The binder covers a surface on a SOUL heme-binding protein from Clostridiaceae where a helix bearing phenylalanines and an arginine lies beside lysine-bearing loops and a stretch rich in proline and phenylalanine. The binder is a helical minibinder of 80 residues. All structures and effects on binding described here are computed, and none is measured.

Target sequence: MGRYESPEYRVKEKEGAFEIREYQEYYVVKYKENEDPMNSGGFQTLFRYISKNNEKEAKISMTVPVIEKKEEEVYTMAFVLPKEHLHDIPLPKDKRLSIEKIEEGYYAAITFSGVSSGKVEKEQETRLKEWISKKGYEVSGETRVAYYNPPFIPGLFRRNEIWIPVRRSKE

Starting binder sequence: QERGPDDLTLDEVFDLLYEIINRADAGDTEGSRRRFQELLERTKRSNFGGEEDVAEIFIELLEMAVEVADLLERLLRALQ

Co-folded model of the target and the binder:
């Protein structure tokens, strides 16, 4: 199908739902909010940007996944920018949005389906961290949640991933 | 000019969409196709106060939601 573009990667290791991936660089448009995720404006703001609310008034194709990162006091949501726009990325008009380059790197990922809640996501994150250690890698950054379906897809049928940046352990 | 009962802003479309999603996530999946279809038709009739280009993309997303709900109904029927 190929309906939705996604970041490119090579699979370095695979065990069931677990993978070690080497991602190539890509760009995102990132929404940053200092308040709790009860603020639902992140998706809508990003959606307006890709629809025409940018300095070029350009329509930008949807991609997958939507990437969320929740640090203690900071919530971010990011849309992946398609490769066709990388030579001339439209600047956002909304001040809460920024364009960010994601450097190439290694990530551990676990794929899971269904309704994704804070509890389920924490469980999958724990499983992934145990697997990372078992495979001889170290965590090197913050956990991301990757959503491969638009929010209107019934939760039972959503595909989700946890992504954790990693590097090889030295011994 | 006066807003009719089907006149929606994009924020209102999102609110209604989330309401349908939350019902389905809570297990109330019967009627999801109908609810998405009704929202789709209202969205097509709304003028959006100048955000028509954004609304076009929302219409595409709502059409996908209707298709997914339809496929779910067909799958569940086939498993009987």
């Amino acid at each position: 199908m190929g309906r939705y573009e996604s970041p490119e990667y090579r699979v370095k290791e695979k065990e069931g739902a677990f993978e070690i991936r080497e991602y190539q660089e890509y760009y995102v448009v990132k929404y940053k909010e200092n308040e709790d995720p009860m603020n639902s404006g992140g998706f809508q703001t990003l959606f307006r940007y890709i629809s025409k609310n940018n300095e070029k008034e350009a329509k930008i194709s949807m991609t997958v996944p939507v990437i969320e990162k929740k640090e203690e006091e900071v919530y971010t949501m990011a849309f992946v920018l398609p490769k066709e726009h990388l030579h001339d990325i439209p600047l956002p008009k909304d001040k809460r949005l920024s364009i960010e380059k994601i450097e190439e790197g290694y990530y551990a990922a676990i794929t899971f389906s269904g309704v994704s809640s804070g509890k389920v996501e924490k469980e999958q994150e724990t499983r992934l961290k145990e697997w990372i250690s078992k495979k001889g890698y170290e965590v090197s950054g913050e956990t991301r949640v990757a959503y491969y379906n638009p929010p209107f897809i019934p939760g039972l049928f959503r595909r989700n991933e946890i992504w954790i940046p990693v590097r090889r352990s030295k011994e | 000019q006066e807003r009719g009962p089907d006149d929606l802003t994009l924020d209102e479309v999102f609110d209604l969409l989330y309401e349908i999603i939350n019902r389905a996530d809570a297990g109330d999946t019967e009627g999801s196709r109908r609810r998405f279809q009704e929202l789709l038709e209202r969205t097509k009739r709304s003028n959006f106060g100048g955000e028509e280009d954004v609304a076009e993309i929302f219409i595409e997303l709502l059409e996908m939601a209707v298709e997914v709900a339809d496929l779910l109904e067909r799958l569940l029927r086939a498993l009987q």

Each trial alters the best design so far and is compared with it.

## Trial 1: Leu72

Problem: Leu72, in the binder's third helix, rests against target Phe157. What does methionine in place of Leu72 do?

Solution: Predicted binding is essentially unchanged, and leucine stays. Met72 meets the same ring, so either flexible hydrophobic side chain seems adequate here.

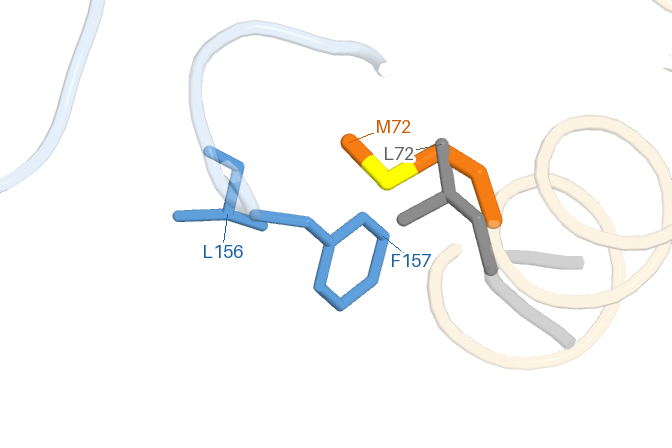
Methionine in place of binder Leu72 near target Leu156 and Phe157, with the old side chain gray, the new one orange and target residues blue. Dashes in these pictures mark polar contacts in a single prediction; the discussion ignores those that don't recur across predictions.

## Trial 2: Glu51 and Glu60

Problem: Binder loop residue Glu51 forms a salt bridge with target Arg48, while Glu60 in helix 3 has no lasting target contact. How does the binder fare with leucine in place of Glu51 and asparagine in place of Glu60?

Solution: Predicted affinity decreases, and the pair is dropped. The variant cannot be placed reliably on the target, so its contacts are unknown. Removing negative charges may weaken attraction to this positively charged surface.

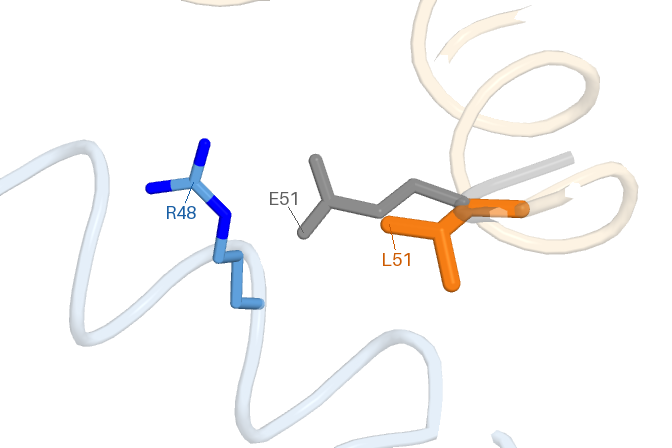
Leucine in place of binder Glu51, overlaid on the earlier design's pose beside target Arg48.

## Trial 3: Ile21 and Leu61

Problem: Ile21 in binder helix 1 touches target Pro151 and Phe152, and Leu61 in helix 3 touches target Phe47, Met62 and Phe152. What follows from valine in place of Ile21 and methionine in place of Leu61?

Solution: The variant performs about equally in silico and is not adopted. Val21 keeps only target Pro151, and Met61 only target Phe152. Both remain hydrophobic, but the thinner contacts do not explain the even result.

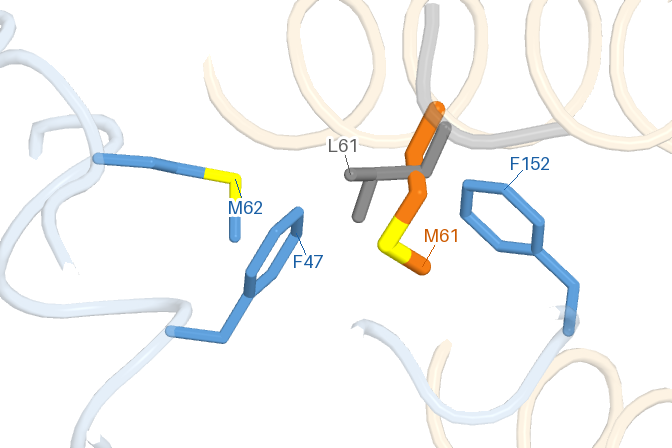
Methionine in place of binder Leu61, with target Phe47, Met62 and Phe152.

## Trial 4: Ile57

Problem: Ile57 in binder helix 3 lies against target Phe47, Ser51 and Lys59. What happens with aspartate in place of Ile57?

Solution: Predicted affinity increases greatly, and Asp57 is carried forward. It still touches target Phe47 and Ser51, and adds a hydrogen bond to that serine and a salt bridge with target Lys59. The gain probably arises because a carboxylate can pair with hydroxyl and amino groups, as a hydrocarbon cannot.

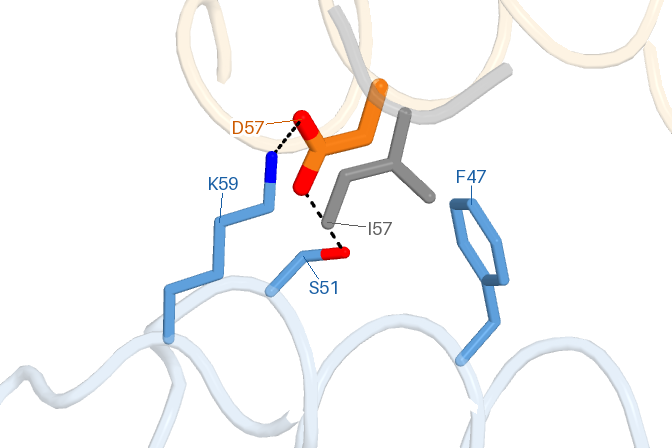
Aspartate in place of binder Ile57, with target Phe47, Ser51 and Lys59.

## Trial 5: Ile21 and Phe58

Problem: Binder Ile21 meets target Pro151 and Phe152, while Phe58 in helix 3 meets target Phe47. What is the effect of tryptophan in place of Ile21 and lysine in place of Phe58?

Solution: Predicted binding is much weaker, so neither is kept. No trustworthy bound arrangement emerges. Tryptophan may crowd the target loop, or lysine may bury a charge beside an aromatic ring, and the trial cannot separate these possibilities.

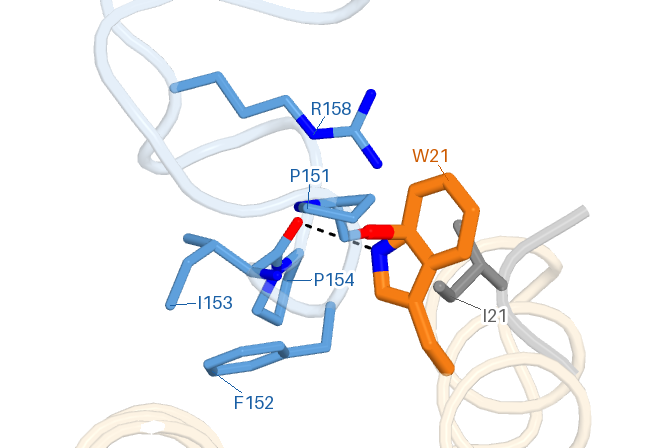
Tryptophan in place of binder Ile21, with target Pro151, Phe152, Ile153, Pro154 and Arg158.

## Trial 6: Asp11 and Phe14

Problem: In binder helix 1, Asp11 forms a salt bridge with target Arg48, and Phe14 nestles against target Phe43, Gln44 and Phe47. What comes of glutamate in place of Asp11 and glutamine in place of Phe14?

Solution: The pair underperforms by a wide margin in silico and is discarded. The modelled complex is too uncertain to read contacts from. Since glutamate preserves the charge, losing an aromatic ring among the target's phenylalanines seems the likelier cause.

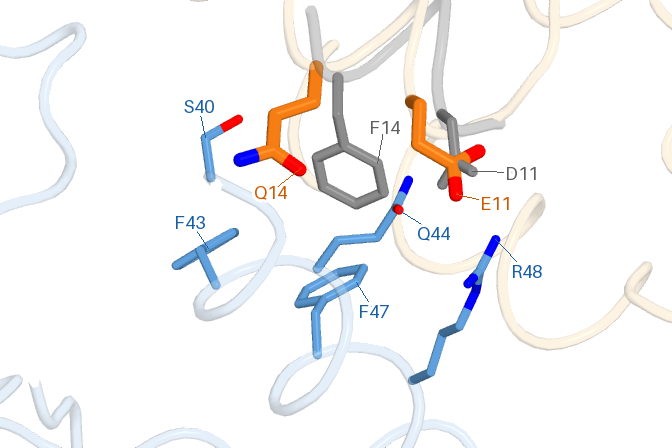
Glutamine in place of binder Phe14 and glutamate in place of Asp11, with target Phe43, Gln44, Phe47 and Arg48.

## Trial 7: Leu10

Problem: Leu10 in binder helix 1 only grazes target Arg48. How does isoleucine in place of Leu10 compare?

Solution: Predicted affinity holds about level, and the best design so far stands. Ile10 makes fuller contact with target Arg48, but this apparently adds little on its own.

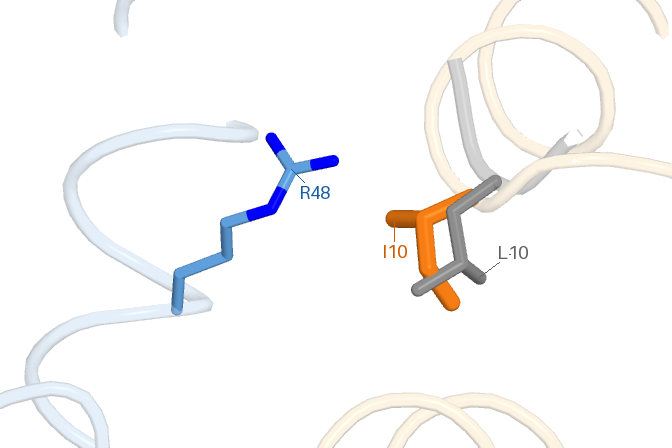
Isoleucine in place of binder Leu10, beside target Arg48.

## Trial 8: Gly49 and Phe58

Problem: Gly49, in a binder loop, has no regular partner on the target, while binder Phe58 touches target Phe47. What do glutamate in place of Gly49 and leucine in place of Phe58 do?

Solution: Predicted binding is improved, and both are carried forward. Leu58 keeps the contact with target Phe47, Glu49 finds no steady partner, and binder Tyr18 now reaches target Phe43. The smaller leucine may let the helices settle differently, or the added negative charge may help from a distance.

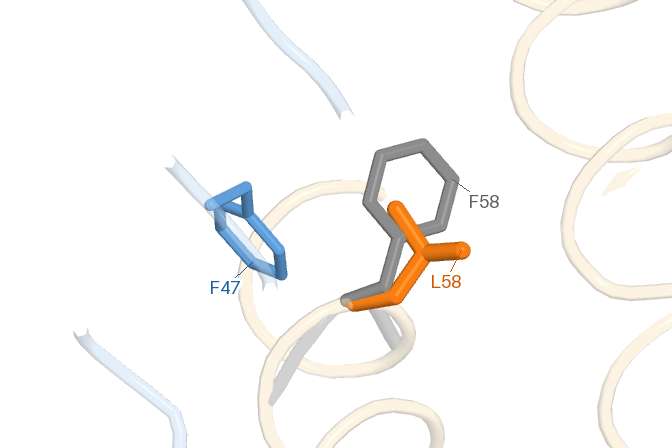
Leucine in place of binder Phe58, beside target Phe47.

## Trial 9: Asp53 and Val54

Problem: In binder helix 3, Asp53 forms a salt bridge with target Lys52, and Val54 sits against target Phe47, Arg48 and Ser51. What results from glutamine in place of Asp53 and tyrosine in place of Val54?

Solution: Predicted binding is reduced, and neither is retained. Gln53 touches target Ser51 and Lys52 without a salt bridge, while Tyr54 touches target Phe47 and Arg48. Binder Tyr18 and Leu58 lose target Phe43 and Phe47, respectively. The lost charge could be responsible, as could a bulky tyrosine pushing the surfaces apart.

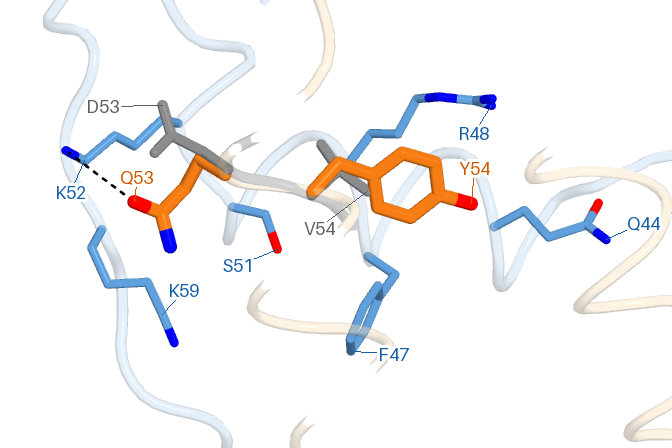
Tyrosine in place of binder Val54 and glutamine in place of Asp53, with target Phe47, Arg48, Ser51 and Lys52.

## Trial 10: Asp57 and Leu72

Problem: Binder Asp57 touches target Phe47 and has polar bonds to target Ser51 and Lys59, while binder Leu72 now lies against target Pro154. What about phenylalanine in place of Asp57 and threonine in place of Leu72?

Solution: Predicted affinity decreases sharply, and the pair is dropped. Phe57 spreads across target Phe47, Ile50, Ser51, Lys59 and Met62, and Thr72 still meets target Pro154. Broader contact probably fails to repay the lost hydrogen bond and salt bridge, although threonine may also contribute.

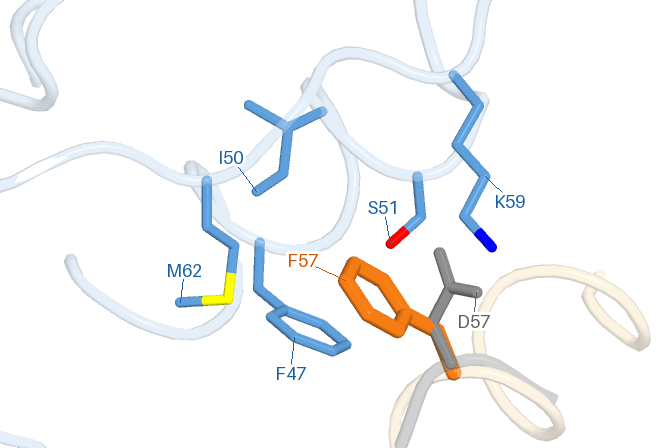
Phenylalanine in place of binder Asp57, with target Phe47, Ile50, Ser51, Lys59 and Met62.

## Trial 11: Asp11 and Tyr18

Problem: In binder helix 1, Asp11 pairs with target Arg48 and Tyr18 touches target Phe43. How does the design respond to tyrosine in place of Asp11 and methionine in place of Tyr18?

Solution: It underperforms in silico, so both are set aside. Tyr11 leans on target Gln44 instead of Arg48, and Met18 makes no consistent contact. The cost may lie in removing negative charge near the arginine, in losing the aromatic contact, or in both.

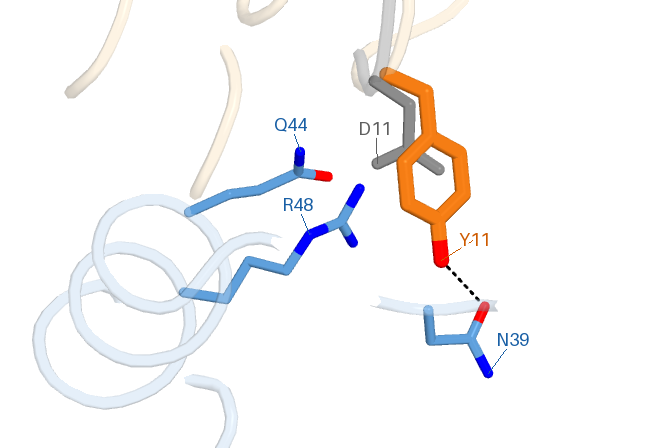
Tyrosine in place of binder Asp11, with target Asn39, Gln44 and Arg48.

## Trial 12: Asp11

Problem: Binder Asp11 has its salt bridge with target Arg48. What does glutamate in place of Asp11 do alone?

Solution: Predicted binding is about the same, and aspartate stays. Glu11 merely brushes target Gln44 and Arg48. Meanwhile, binder Leu10 meets that arginine, binder Asp15 hydrogen-bonds to target Ser40, and binder Tyr18 touches the same serine. These contacts or the retained charge may offset the lost bridge. This tolerance points to Gln14 as the likely cause of the loss in trial 6.

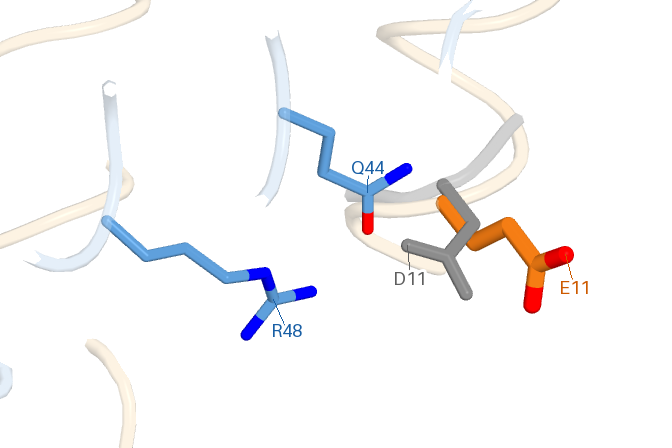
Glutamate in place of binder Asp11, with target Gln44 and Arg48.

## Trial 13: Tyr18 and Glu51

Problem: Binder Tyr18 contacts target Phe43, and binder Glu51 bridges to target Arg48. What happens with alanine in place of Tyr18 and tryptophan in place of Glu51?

Solution: Predicted binding is far weaker, and neither is kept. Ala18 has no stable contact, and Trp51 hardly reaches target Arg48, although binder Leu10 now rests against it. Losing the ring, the salt bridge or both could explain the result, in line with trials 2 and 11.

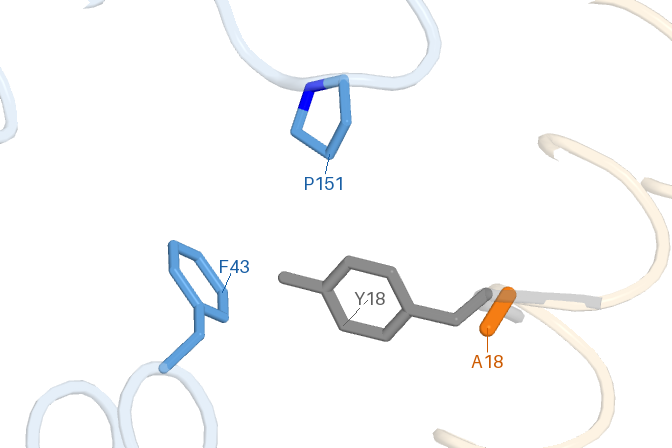
Alanine in place of binder Tyr18, with target Phe43 and Pro151.

## Trial 14: Val54 and Asp57

Problem: Binder Val54 touches target Phe47, Arg48 and Ser51, and binder Asp57 engages target Phe47, Ser51 and Lys59. How do isoleucine in place of Val54 and asparagine in place of Asp57 fare?

Solution: A large decrease in predicted affinity rules the pair out. Ile54 loses target Phe47. Asn57 hydrogen-bonds to target Ser51 and Lys59 but cannot form a salt bridge, and binder Glu60 pairs with that lysine instead. Charge at position 57 itself probably matters, though the larger isoleucine may share the blame.

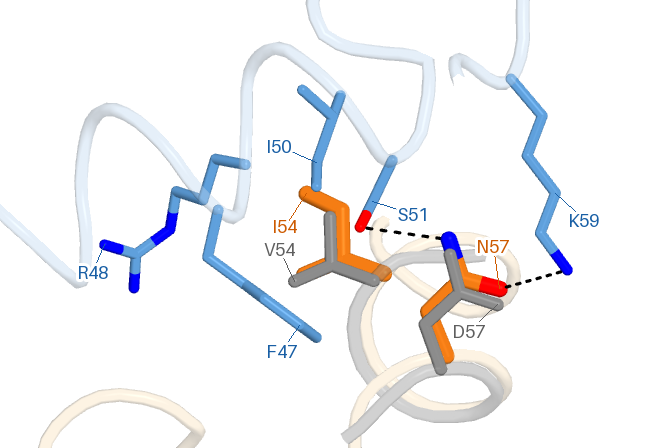
Asparagine in place of binder Asp57 and isoleucine in place of Val54, with target Phe47, Arg48, Ser51 and Lys59.

## Trial 15: Leu10 and Leu17

Problem: In binder helix 1, Leu10 skims target Arg48, and Leu17 at this stage has no persistent target contact. What follows from isoleucine in place of Leu10 and glycine in place of Leu17?

Solution: The variant outperforms the best design so far in silico, and both are kept. Ile10 settles against target Arg48, and Gly17 lightly touches target Phe152. Binder Phe14 and Tyr18 gain contact with that ring, while binder Leu61 loses it. Tyr18 also leaves target Phe43, and binder Ile21 trades target Pro151 for Ile153. Since Ile10 alone is neutral in trial 7, glycine may be making room for this rearrangement, though it is not tested separately.

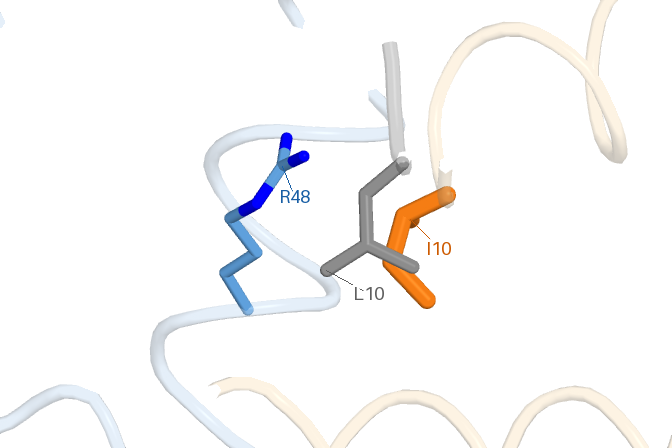
Isoleucine in place of binder Leu10, with target Arg48.

## Trial 16: Asp11 and Leu58

Problem: Binder Asp11 pairs with target Arg48, and binder Leu58 touches target Phe47. What is the effect of glutamine in place of Asp11 and methionine in place of Leu58?

Solution: Predicted binding is reduced, and neither is adopted. Gln11 exchanges the salt bridge for a hydrogen bond to target Gln44, while Met58 keeps target Phe47. Binder Met64 and Ala65 gain target Pro150 and Phe152, respectively. Lost negative charge is a plausible cause, as in trial 11, but methionine may also play a part.

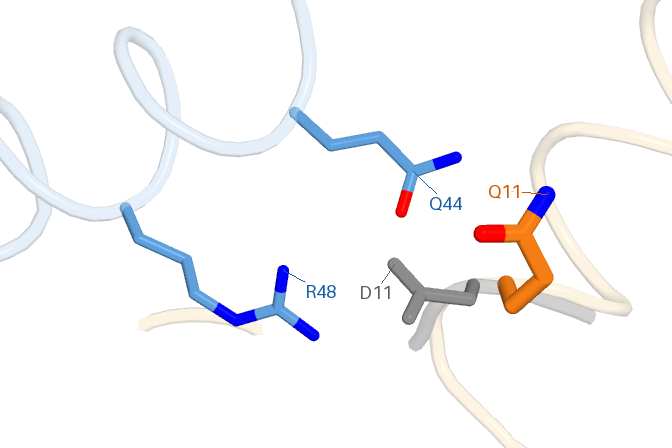
Glutamine in place of binder Asp11, with target Gln44 and Arg48.

## The resulting design and the target's preferences

The best design overall comes from trial 15, with much stronger predicted binding than the start. It carries the replacements Ile10, Gly17, Glu49, Asp57 and Leu58.

Final sequence: QERGPDDLTIDEVFDLGYEIINRADAGDTEGSRRRFQELLERTKRSNFEGEEDVAEDLIELLEMAVEVADLLERLLRALQ

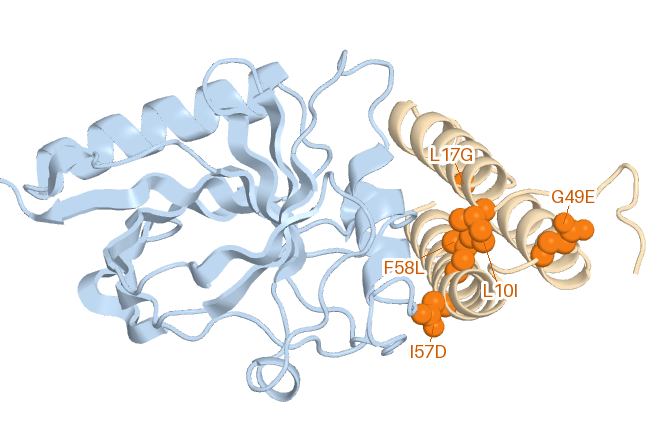
The whole final complex, with the target pale blue, the binder pale orange and side chains that differ from the start as orange spheres.

The predictions favor acidic side chains facing the target's positive charges. The clearest case is binder Asp57, beside target Ser51 and Lys59. Binder Asp11 and Glu51 pair with target Arg48, binder Asp53 with target Lys52, and the untested binder Asp25 with target Arg158. Position 11 accepts either acid.

They also favor hydrophobic cover for the target's rings: aromatic binder residues at 14 and 18 around target Phe43 and Phe152, and moderately sized binder Val54, Leu58 and Leu61 against target Phe47. Binder Ile21, Val68 and Leu72 cover the target stretch from Phe152 to Phe157, and positions 21, 61 and 72 tolerate similar hydrophobic residues. A small residue at 17 may help.

The predictions disfavor neutralizing the interface acids, removing the rings at binder positions 14 and 18, adding bulk at 21 or 54, and placing a positive charge at 58. Most of these cautions rest on paired replacements, so each position's share remains an inference.